User: What surface of the bacterial antitoxin HicB does this nanobody cover?

Target: MSKSETLLAKVKNNPYYPIKVFYSEEDKGFIAVISDLPGCSAFGETEEEALREVKIAQELWIKTARKERRKIPRPSSENMYSGKILARTPKSLHKALMEKAKQEGVSLNQLVVYILSSGLEKRTNPIKP

Starting nanobody: EVQLVESGGGLVQPGGSLRLSCAASGFSFGYFYMSWVRQAPGKGLEWVAVILAGEETKDYVDSVKGRFTISRDNAKKSLYLQMNSLRAEDTAVYYCARVKSLLELYLNPEKLVRGQGTLVTVSS

A model of the two together, with the target as the first chain:
């Protein structure tokens, strides 16, 4: 009973690892690499073939790692950017940000995101909210 | 040109050990799976062990599991097979093979690019 449901859950819950595909002049074909899984790569005479083969390599890589109880890396795209930042600011800046947000009718978070986005775009010209 | 050169075969008594080596050149060794395949007298080729491009992901035919260990050194472009607890039925010519596809390895090992082979004889 639960075994069939567990199998279906595993299929639906496959991790999405970034795949790089490039042409190799030496091998006259395409190489696909999953950098997050060391040594997980494959060759194909076409891009489609290389992608198919690297997914097969991924399955064997993960199966073997589980059997050997080795750590399975998380996809790098999942771990890098939470969208949360913790910053310590001077009390005077914190107060100024809160007062400006209140004045503009926006949340503190909205104001901070606006200022950071503007600052990233205009490094030589200061931008004011 | 792809080149695969096996070495390390010889005569050994049952229960003995041998280590096979393979020197590879002419292709991007570190991106390909590699395999040892063997041909016993009067029989077809059979795969023995496969290792993915990384050094840790391996698989074996059941008859050698626990006795044979495949390994590779990508920096030296070398493939190895440690054979322990050898039996008379392990007598064969052993070939180092480049593998593009696991399906090809399992279904058509005779189509693999392989070296000239090294003879292993297990006999009293």
């Amino acid at each position: 009973m639960s075994k069939s449901e567990t199998l279906l859950a595993k299929v639906k819950n496959n991790p999405y690892y970034p795949i790089k595909v490039f042409y190799s002049e030496e091998d006259k074909g395409f190489i696909a690499v999953i950098s997050d899984l060391p040594g997980c790569s494959a060759f194909g005479e076409t891009e489609e073939e290389a992608l198919r083969e690297v997914k097969i390599a991924q399955e064997l890589w993960i199966k073997t790692a589980r059997k050997e109880r080795r750590k399975i890396p998380r996809p790098s795209s999942e771990n890098m950017y939470s969208g949360k930042i913790l910053a310590r600011t001077p009390k005077s800046l914190h107060k100024a940000l809160m007062e400006k947000a209140k004045q503009e009718g926006v949340s503190l978070n909205q104001l901070v995101v606006y200022i950071l986005s503007s600052g990233l775009e205009k490094r030589t010209n200061p931008i004011k909210p | 040109e792809v080149q695969l050169v096996e070495s390390g075969g010889g005569l050994v008594q049952p229960g003995g050990s041998l280590r096979l080596s393979c020197a590879a050149s002419g292709f991007s060794f570190g991106y390909f799976y590699m395999s040892w395949v063997r041909q016993a007298p009067g029989k077809g080729l059979e795969w023995v062990a496969v290792i993915l491009a990384g050094e840790e992901t391996k698989d074996y035919v059941d008859s050698v599991k626990g006795r044979f260990t495949i390994s590779r050194d990508n920096a030296k472009k070398s493939l190895y097979l440690q054979m322990n607890s050898l039996r008379a039925e392990d007598t064969a010519v052993y070939y180092c093979a480049r593998v593009k596809s696991l399906l090809e390895l399992y279904l058509n090992p005779e189509k693999l690019v392989r070296g000239q082979g090294t003879l292993v004889t297990v006999s009293s």

Reply: It covers several strands, their adjoining loops and a neighbouring helix. CDR1 lies mainly against the strands, while CDR2 and CDR3 reach along the helix. All structures and outcomes here are computed predictions, untested by experiment. Numbering is sequential along each chain, with no antibody scheme.

User: The first candidate carries G26P, F27Y and Y31N. Binder G26 grazes target E26, and F27's backbone hydrogen-bonds to it. Binder Y31 rests on target F22, I31 and V33, with a backbone hydrogen bond to S41. My colleague expects poorer binding. Do the predictions agree?

Reply: Yes, predicted binding is weaker. Binder P26 has no lasting contact, Y27 leans on target E26, and N31 touches target I31 and hydrogen-bonds to D27. Losing the ring over a hydrophobic patch is a likely cause, though no replacement is isolated. The start remains the incumbent, the best design so far.

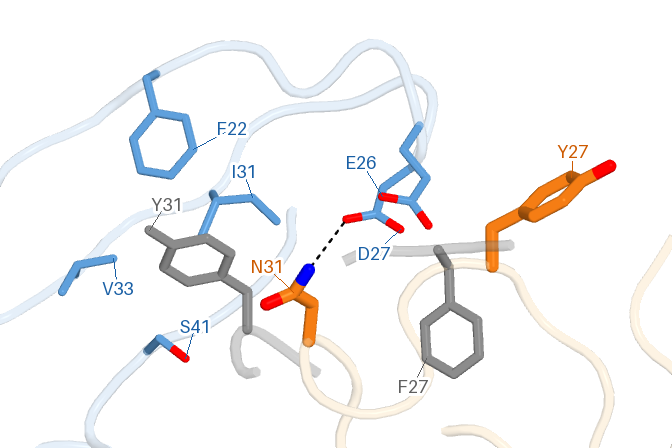
Y31N and F27Y near target F22, E26, D27 and I31, with old side chains gray, new ones orange and target residues blue. In every panel, a dashed line is a polar contact in that particular model; the discussion ignores those that don't recur across predictions.

User: Do E56D, K100N and L105A improve complementarity? Binder E56 forms a salt bridge with target R70, K100 pairs with target E45 and touches F43, and binder L105 has no stable partner.

Reply: Yes, modelled binding improves, and all three carry forward. N100 keeps target F43, D56 only brushes the target, and A105 stays free. Binder L103 gains target L8, but both salt bridges vanish, so the contacts explain the gain poorly.

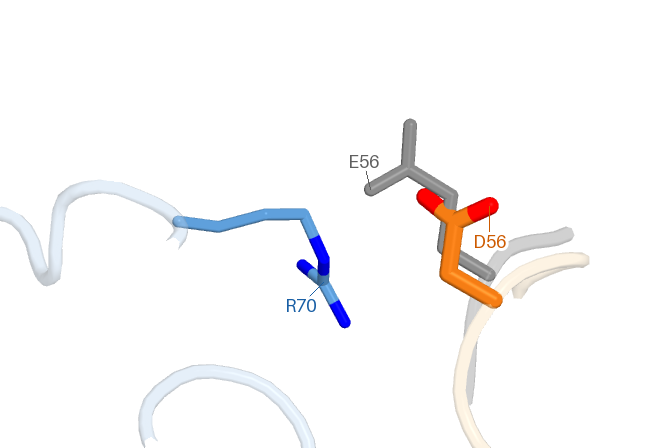
E56D beside target R70.

User: Could A53G cost some grip? The alanine just grazes target G39 and S41.

Reply: No, the predicted grip stays about the same, so the incumbent keeps A53. G53 makes a backbone hydrogen bond with target G39, perhaps offset by glycine's greater flexibility.

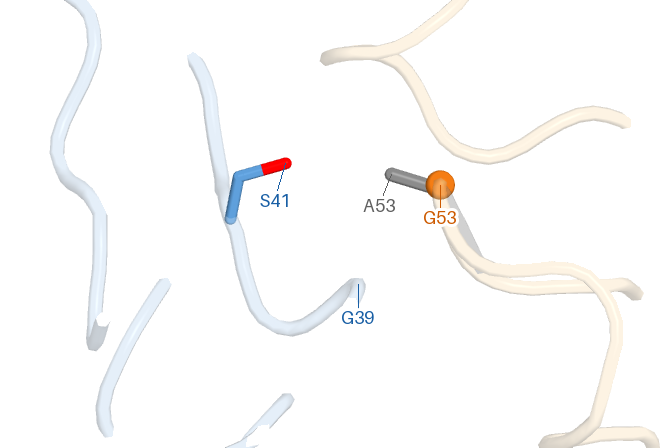
A53G near target G39 and S41.

User: Is complex formation favoured or disfavoured by S101R with L103D? Binder S101 hydrogen-bonds to target E53, and L103 lies against target S4, L8 and I56.

Reply: Favoured, in the model, and both join the incumbent. R101 rests against target E53, while D103 has no settled contact. Binder F27 and Y33 gain hydrogen bonds to target E26 and E53 respectively, so the benefit may be indirect.

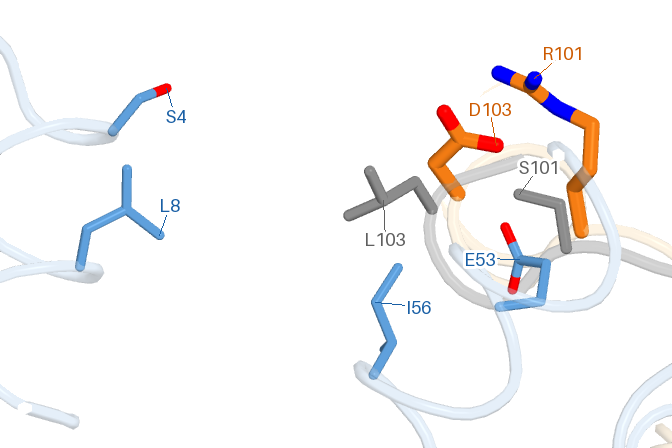
L103D and S101R with target S4, L8, E53 and I56.

User: Quick check on A53I, R101L and L102P: gain, loss or wash? Binder A53 skims target G39 and S41, while R101 and the backbone of L102 engage target E53.

Reply: A large predicted loss, so the incumbent stays. No reliable bound arrangement emerges, leaving the new contacts unknown. Proline lacks a backbone NH and could distort CDR3, and isoleucine could crowd position 53, but both explanations are conjecture.

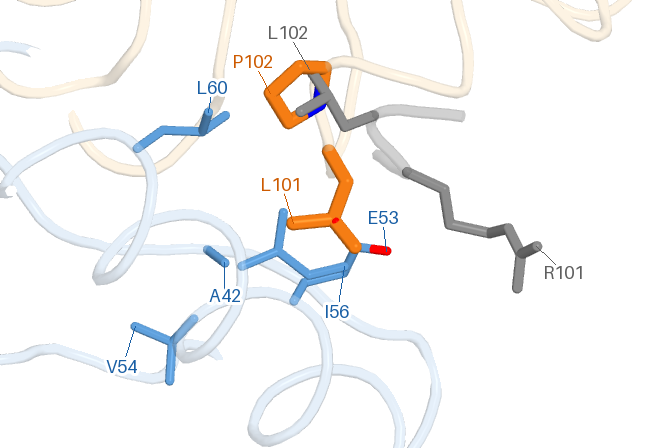
R101L and L102P laid onto the earlier design's pose, near target E53, I56 and L60.

User: True or false: L102F alone favours binding. The leucine's backbone hydrogen-bonds to target E53.

Reply: False; computed binding hardly moves, and leucine stays. F102 reaches target L60, but binder Y33 loses a hydrogen bond to target E53, possibly an even trade.

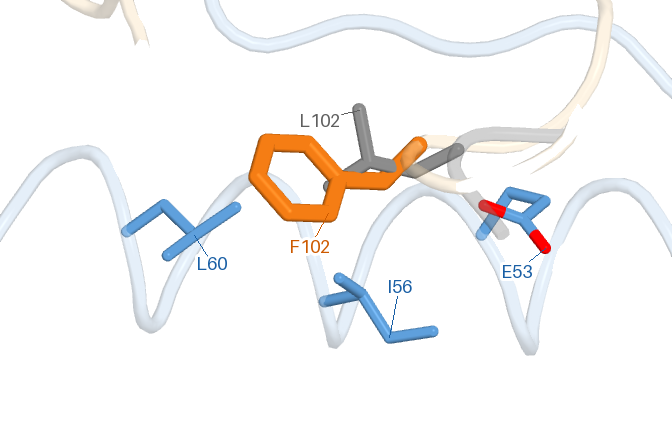
L102F beside target E53, I56 and L60.

User: Now take D56S, R101S and L102F. Binder D56 touches target R70, and R101 and L102 meet target E53. Is predicted binding poorer, as my colleague suspects?

Reply: No, it is predicted to be comparable, and the incumbent holds. S56 makes only glancing contacts, S101 hydrogen-bonds to target E53, and F102 nestles among target K3, L7, I56 and L60. Binder D103 gains hydrogen bonds to target S2 and S4. These additions may balance the packing given up at 56 and 101.

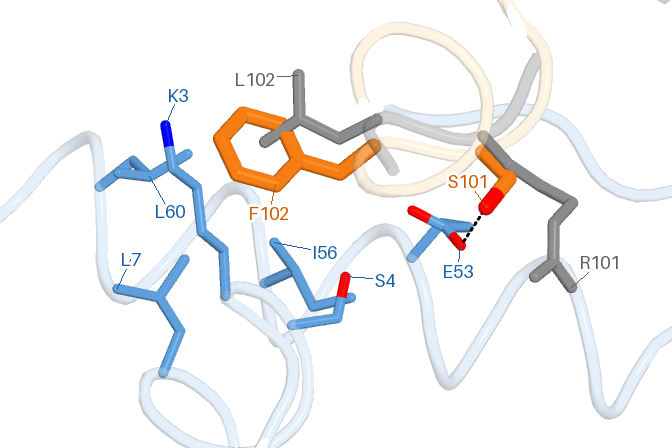
L102F and R101S with target K3, L7, E53, I56 and L60.

User: Do Y33W and G54E improve the fit? Binder Y33 sits on target A42, E53 and A57, hydrogen-bonding to E53. Binder G54 shares a backbone hydrogen bond with target G39.

Reply: No, expected binding is about unchanged, and neither is kept. W33 preserves the packing but bonds to target S41's backbone instead. E54 lies against target P38 and G39, while binder A53 takes over the G39 bond. The interactions seem to be exchanged for similar ones.

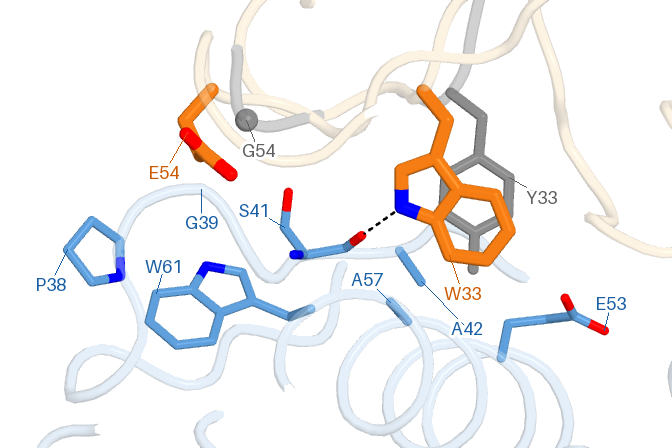
Y33W and G54E near target P38, G39, S41, A42 and E53.

User: Could E104D loosen the grip? Binder E104 has no persistent target contact.

Reply: No, the modelled grip tightens, and D104 is kept. It also lacks a steady partner, but its neighbour D103 now hydrogen-bonds to target S2 and S4. The shorter side chain may help the loop settle there, although those bonds also appear in an earlier candidate without a net gain.

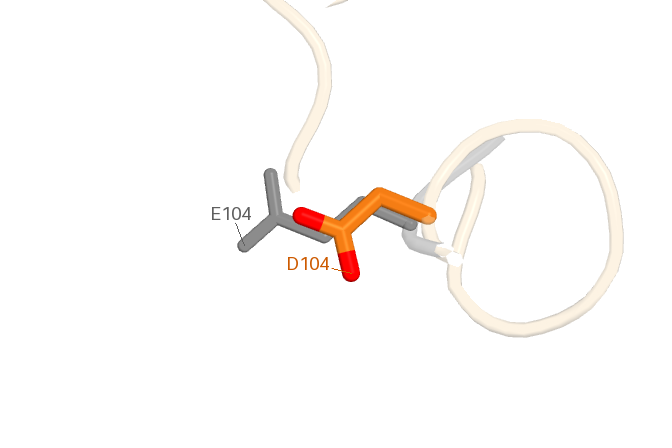
E104D, with no target residue close enough to draw.

User: On this incumbent, is complex formation favoured or disfavoured by A53G? The alanine still skims target G39 and S41.

Reply: Favoured, by prediction, so G53 carries forward. It too only skims them, but binder Y31 now packs against target S41, and D103 adds a backbone hydrogen bond to target S4. Removing the methyl may ease seating. Given the earlier neutral result, the benefit seems to depend on the intervening CDR3 replacements.

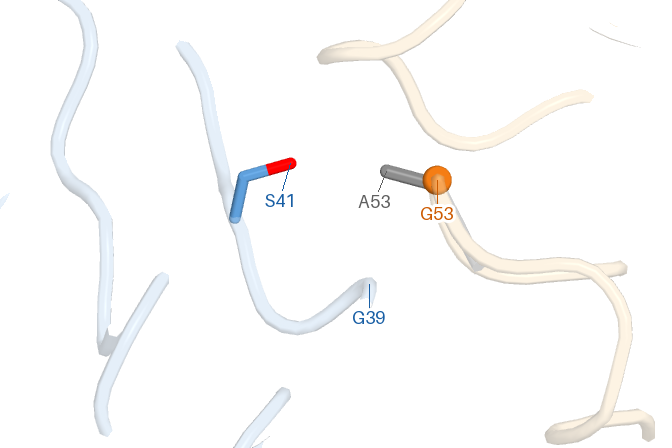
A53G beside target G39 and S41.

User: Gain, loss or wash for T57V, R101S and Y106L? Binder T57 touches target L60 and W61, R101 lies on target E53 near the like-charged R52, and binder Y106 touches target K3.

Reply: A large computed loss, and none is kept. V57 retains its contacts and adds target T64, S101 bonds to target E53, and L106 shifts to target S4 and L7. Binder D59 loses its salt bridge to target K3, and L102 lets go of target E53 and I56. Disturbed CDR3 seating is plausible, but no single replacement can be blamed.

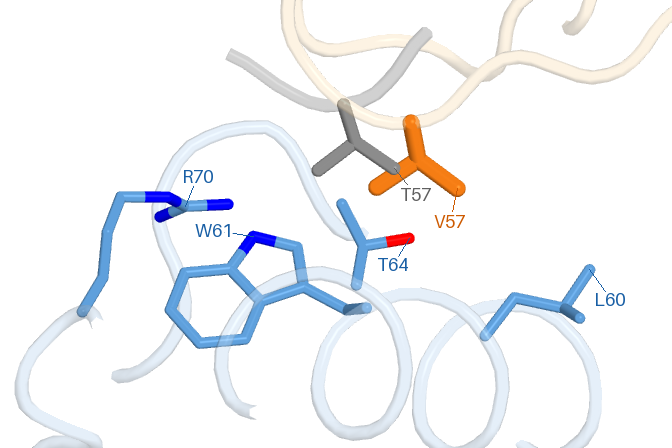
T57V with target L60, W61, T64 and R70.

User: True or false: N100M with L102K favours binding. Binder N100 rests on target F43, and L102 touches target I56 while bonding to E53 through its backbone.

Reply: False; predicted binding is far weaker, and the incumbent stands. Both positions keep their contacts, and K102 adds target L60. Despite new bonds elsewhere, binder Y33, D59 and D103 lose polar links to target E53, K3 and S2 respectively. Placing lysine's charge against hydrophobic residues may be costly, though methionine could contribute.

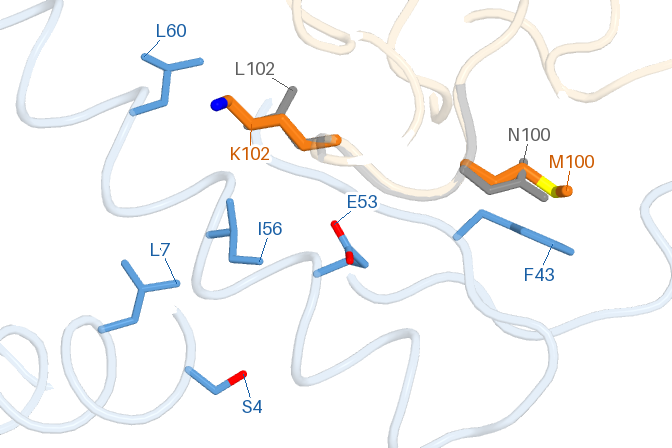
L102K and N100M near target F43, E53, I56 and L60.

User: My colleague expects L52I with G53H to bind more poorly. Binder L52 lies on target A57 and L60, and G53 brushes target G39 and S41. Does that expectation hold?

Reply: Yes, modelled binding is much poorer, so neither is adopted. I52 keeps the same partners, while H53 presses against target G39, C40 and W61. Binder G54 loses its bond to target G39, T57 leaves target W61, and L102 leaves target I56. Histidine's bulk may wedge CDR2 away.

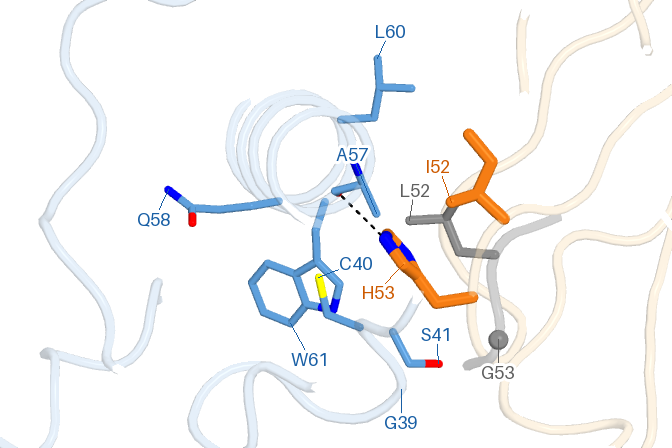
G53H and L52I among target G39, C40, A57, L60 and W61.

User: Do N100K, L102F and D103Q improve complementarity? Binder N100 touches target F43, L102 engages target E53 and I56, and D103 hydrogen-bonds to target S2 and S4.

Reply: No, predicted binding worsens, and the incumbent remains. K100 and F102 keep those contacts, with F102 adding target L60, but Q103 disengages. Binder D59 and Y106 also lose target K3. Aspartate suits hydrogen bonding at the start of a helix, and the longer, neutral glutamine may not, although its effect is not isolated.

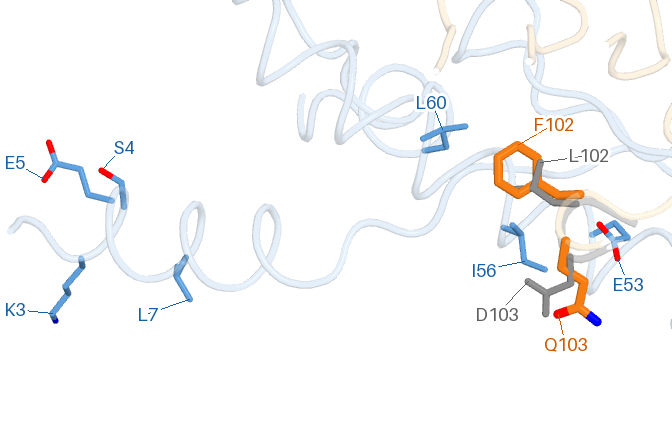
L102F and D103Q near target K3, S4, I56 and L60.

User: Could L52I alone cost some grip? The leucine rests on target A57 and L60.

Reply: No, the computed grip is much as before, and L52 stays. I52 shifts to target W61, while binder G53 bonds to target G39's backbone and D56 touches target R70. This tolerance points to histidine as the main problem in the earlier pairing with G53H.

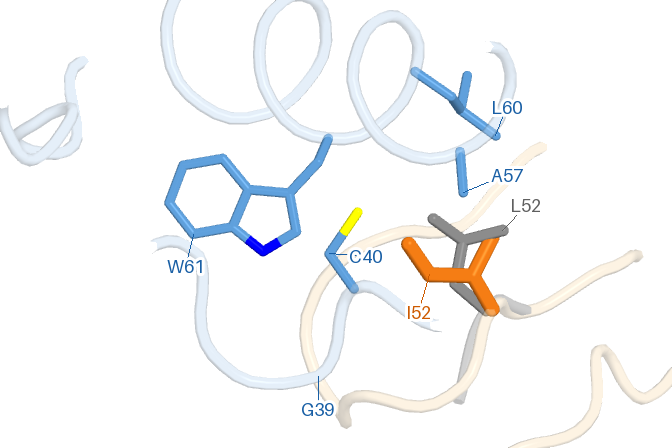
L52I with target A57, L60 and W61.

User: Which design comes out best overall?

Reply: The incumbent carrying A53G, E56D, K100N, S101R, L103D, E104D and L105A. It is predicted to bind far better than the start, with a confidently modelled interface.

Final nanobody: EVQLVESGGGLVQPGGSLRLSCAASGFSFGYFYMSWVRQAPGKGLEWVAVILGGEDTKDYVDSVKGRFTISRDNAKKSLYLQMNSLRAEDTAVYYCARVNRLDDAYLNPEKLVRGQGTLVTVSS

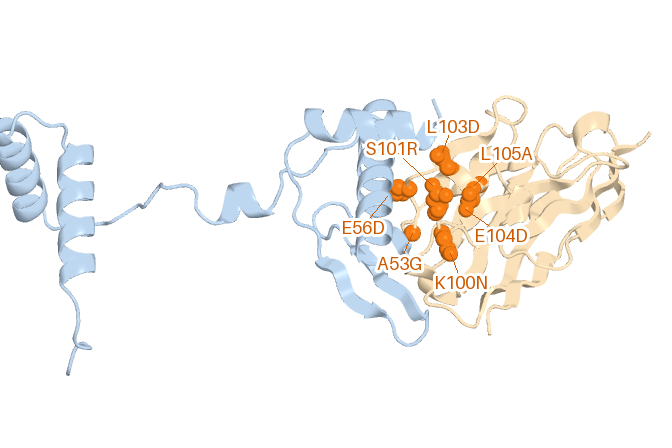
The final complex, with the target pale blue, the binder pale orange and side chains that differ from the start as orange spheres.

User: What does this target want from a binder?

Reply: In CDR1, the predictions favour aromatic side chains: binder Y31 over target F22, I31 and V33, binder F32 on target F43, and binder Y33 against target A42, E53 and A57. Binder S28 adds hydrogen bonds to target E26 and D27.

In CDR2, they favour an aliphatic residue at 52, with T57 alongside, facing target L60 and W61. Position 53 is best kept tiny, with the loop's backbone bonded to target G39.

In CDR3, they favour N100 on target F43, R101 on target E53, leucine or phenylalanine at 102 near target I56 and L60, and aspartates at 103 and 104, the former bonding to target S2 and S4. Binder D59 and Y106 hold target K3, whereas the starting salt bridges to target E45 and R70 appear dispensable.

The predictions argue against bulk at 53. More tentatively, since the replacements come in combinations, they also argue against removing the ring at 31, putting proline or lysine at 102, or disturbing the contacts at the target's N-terminus.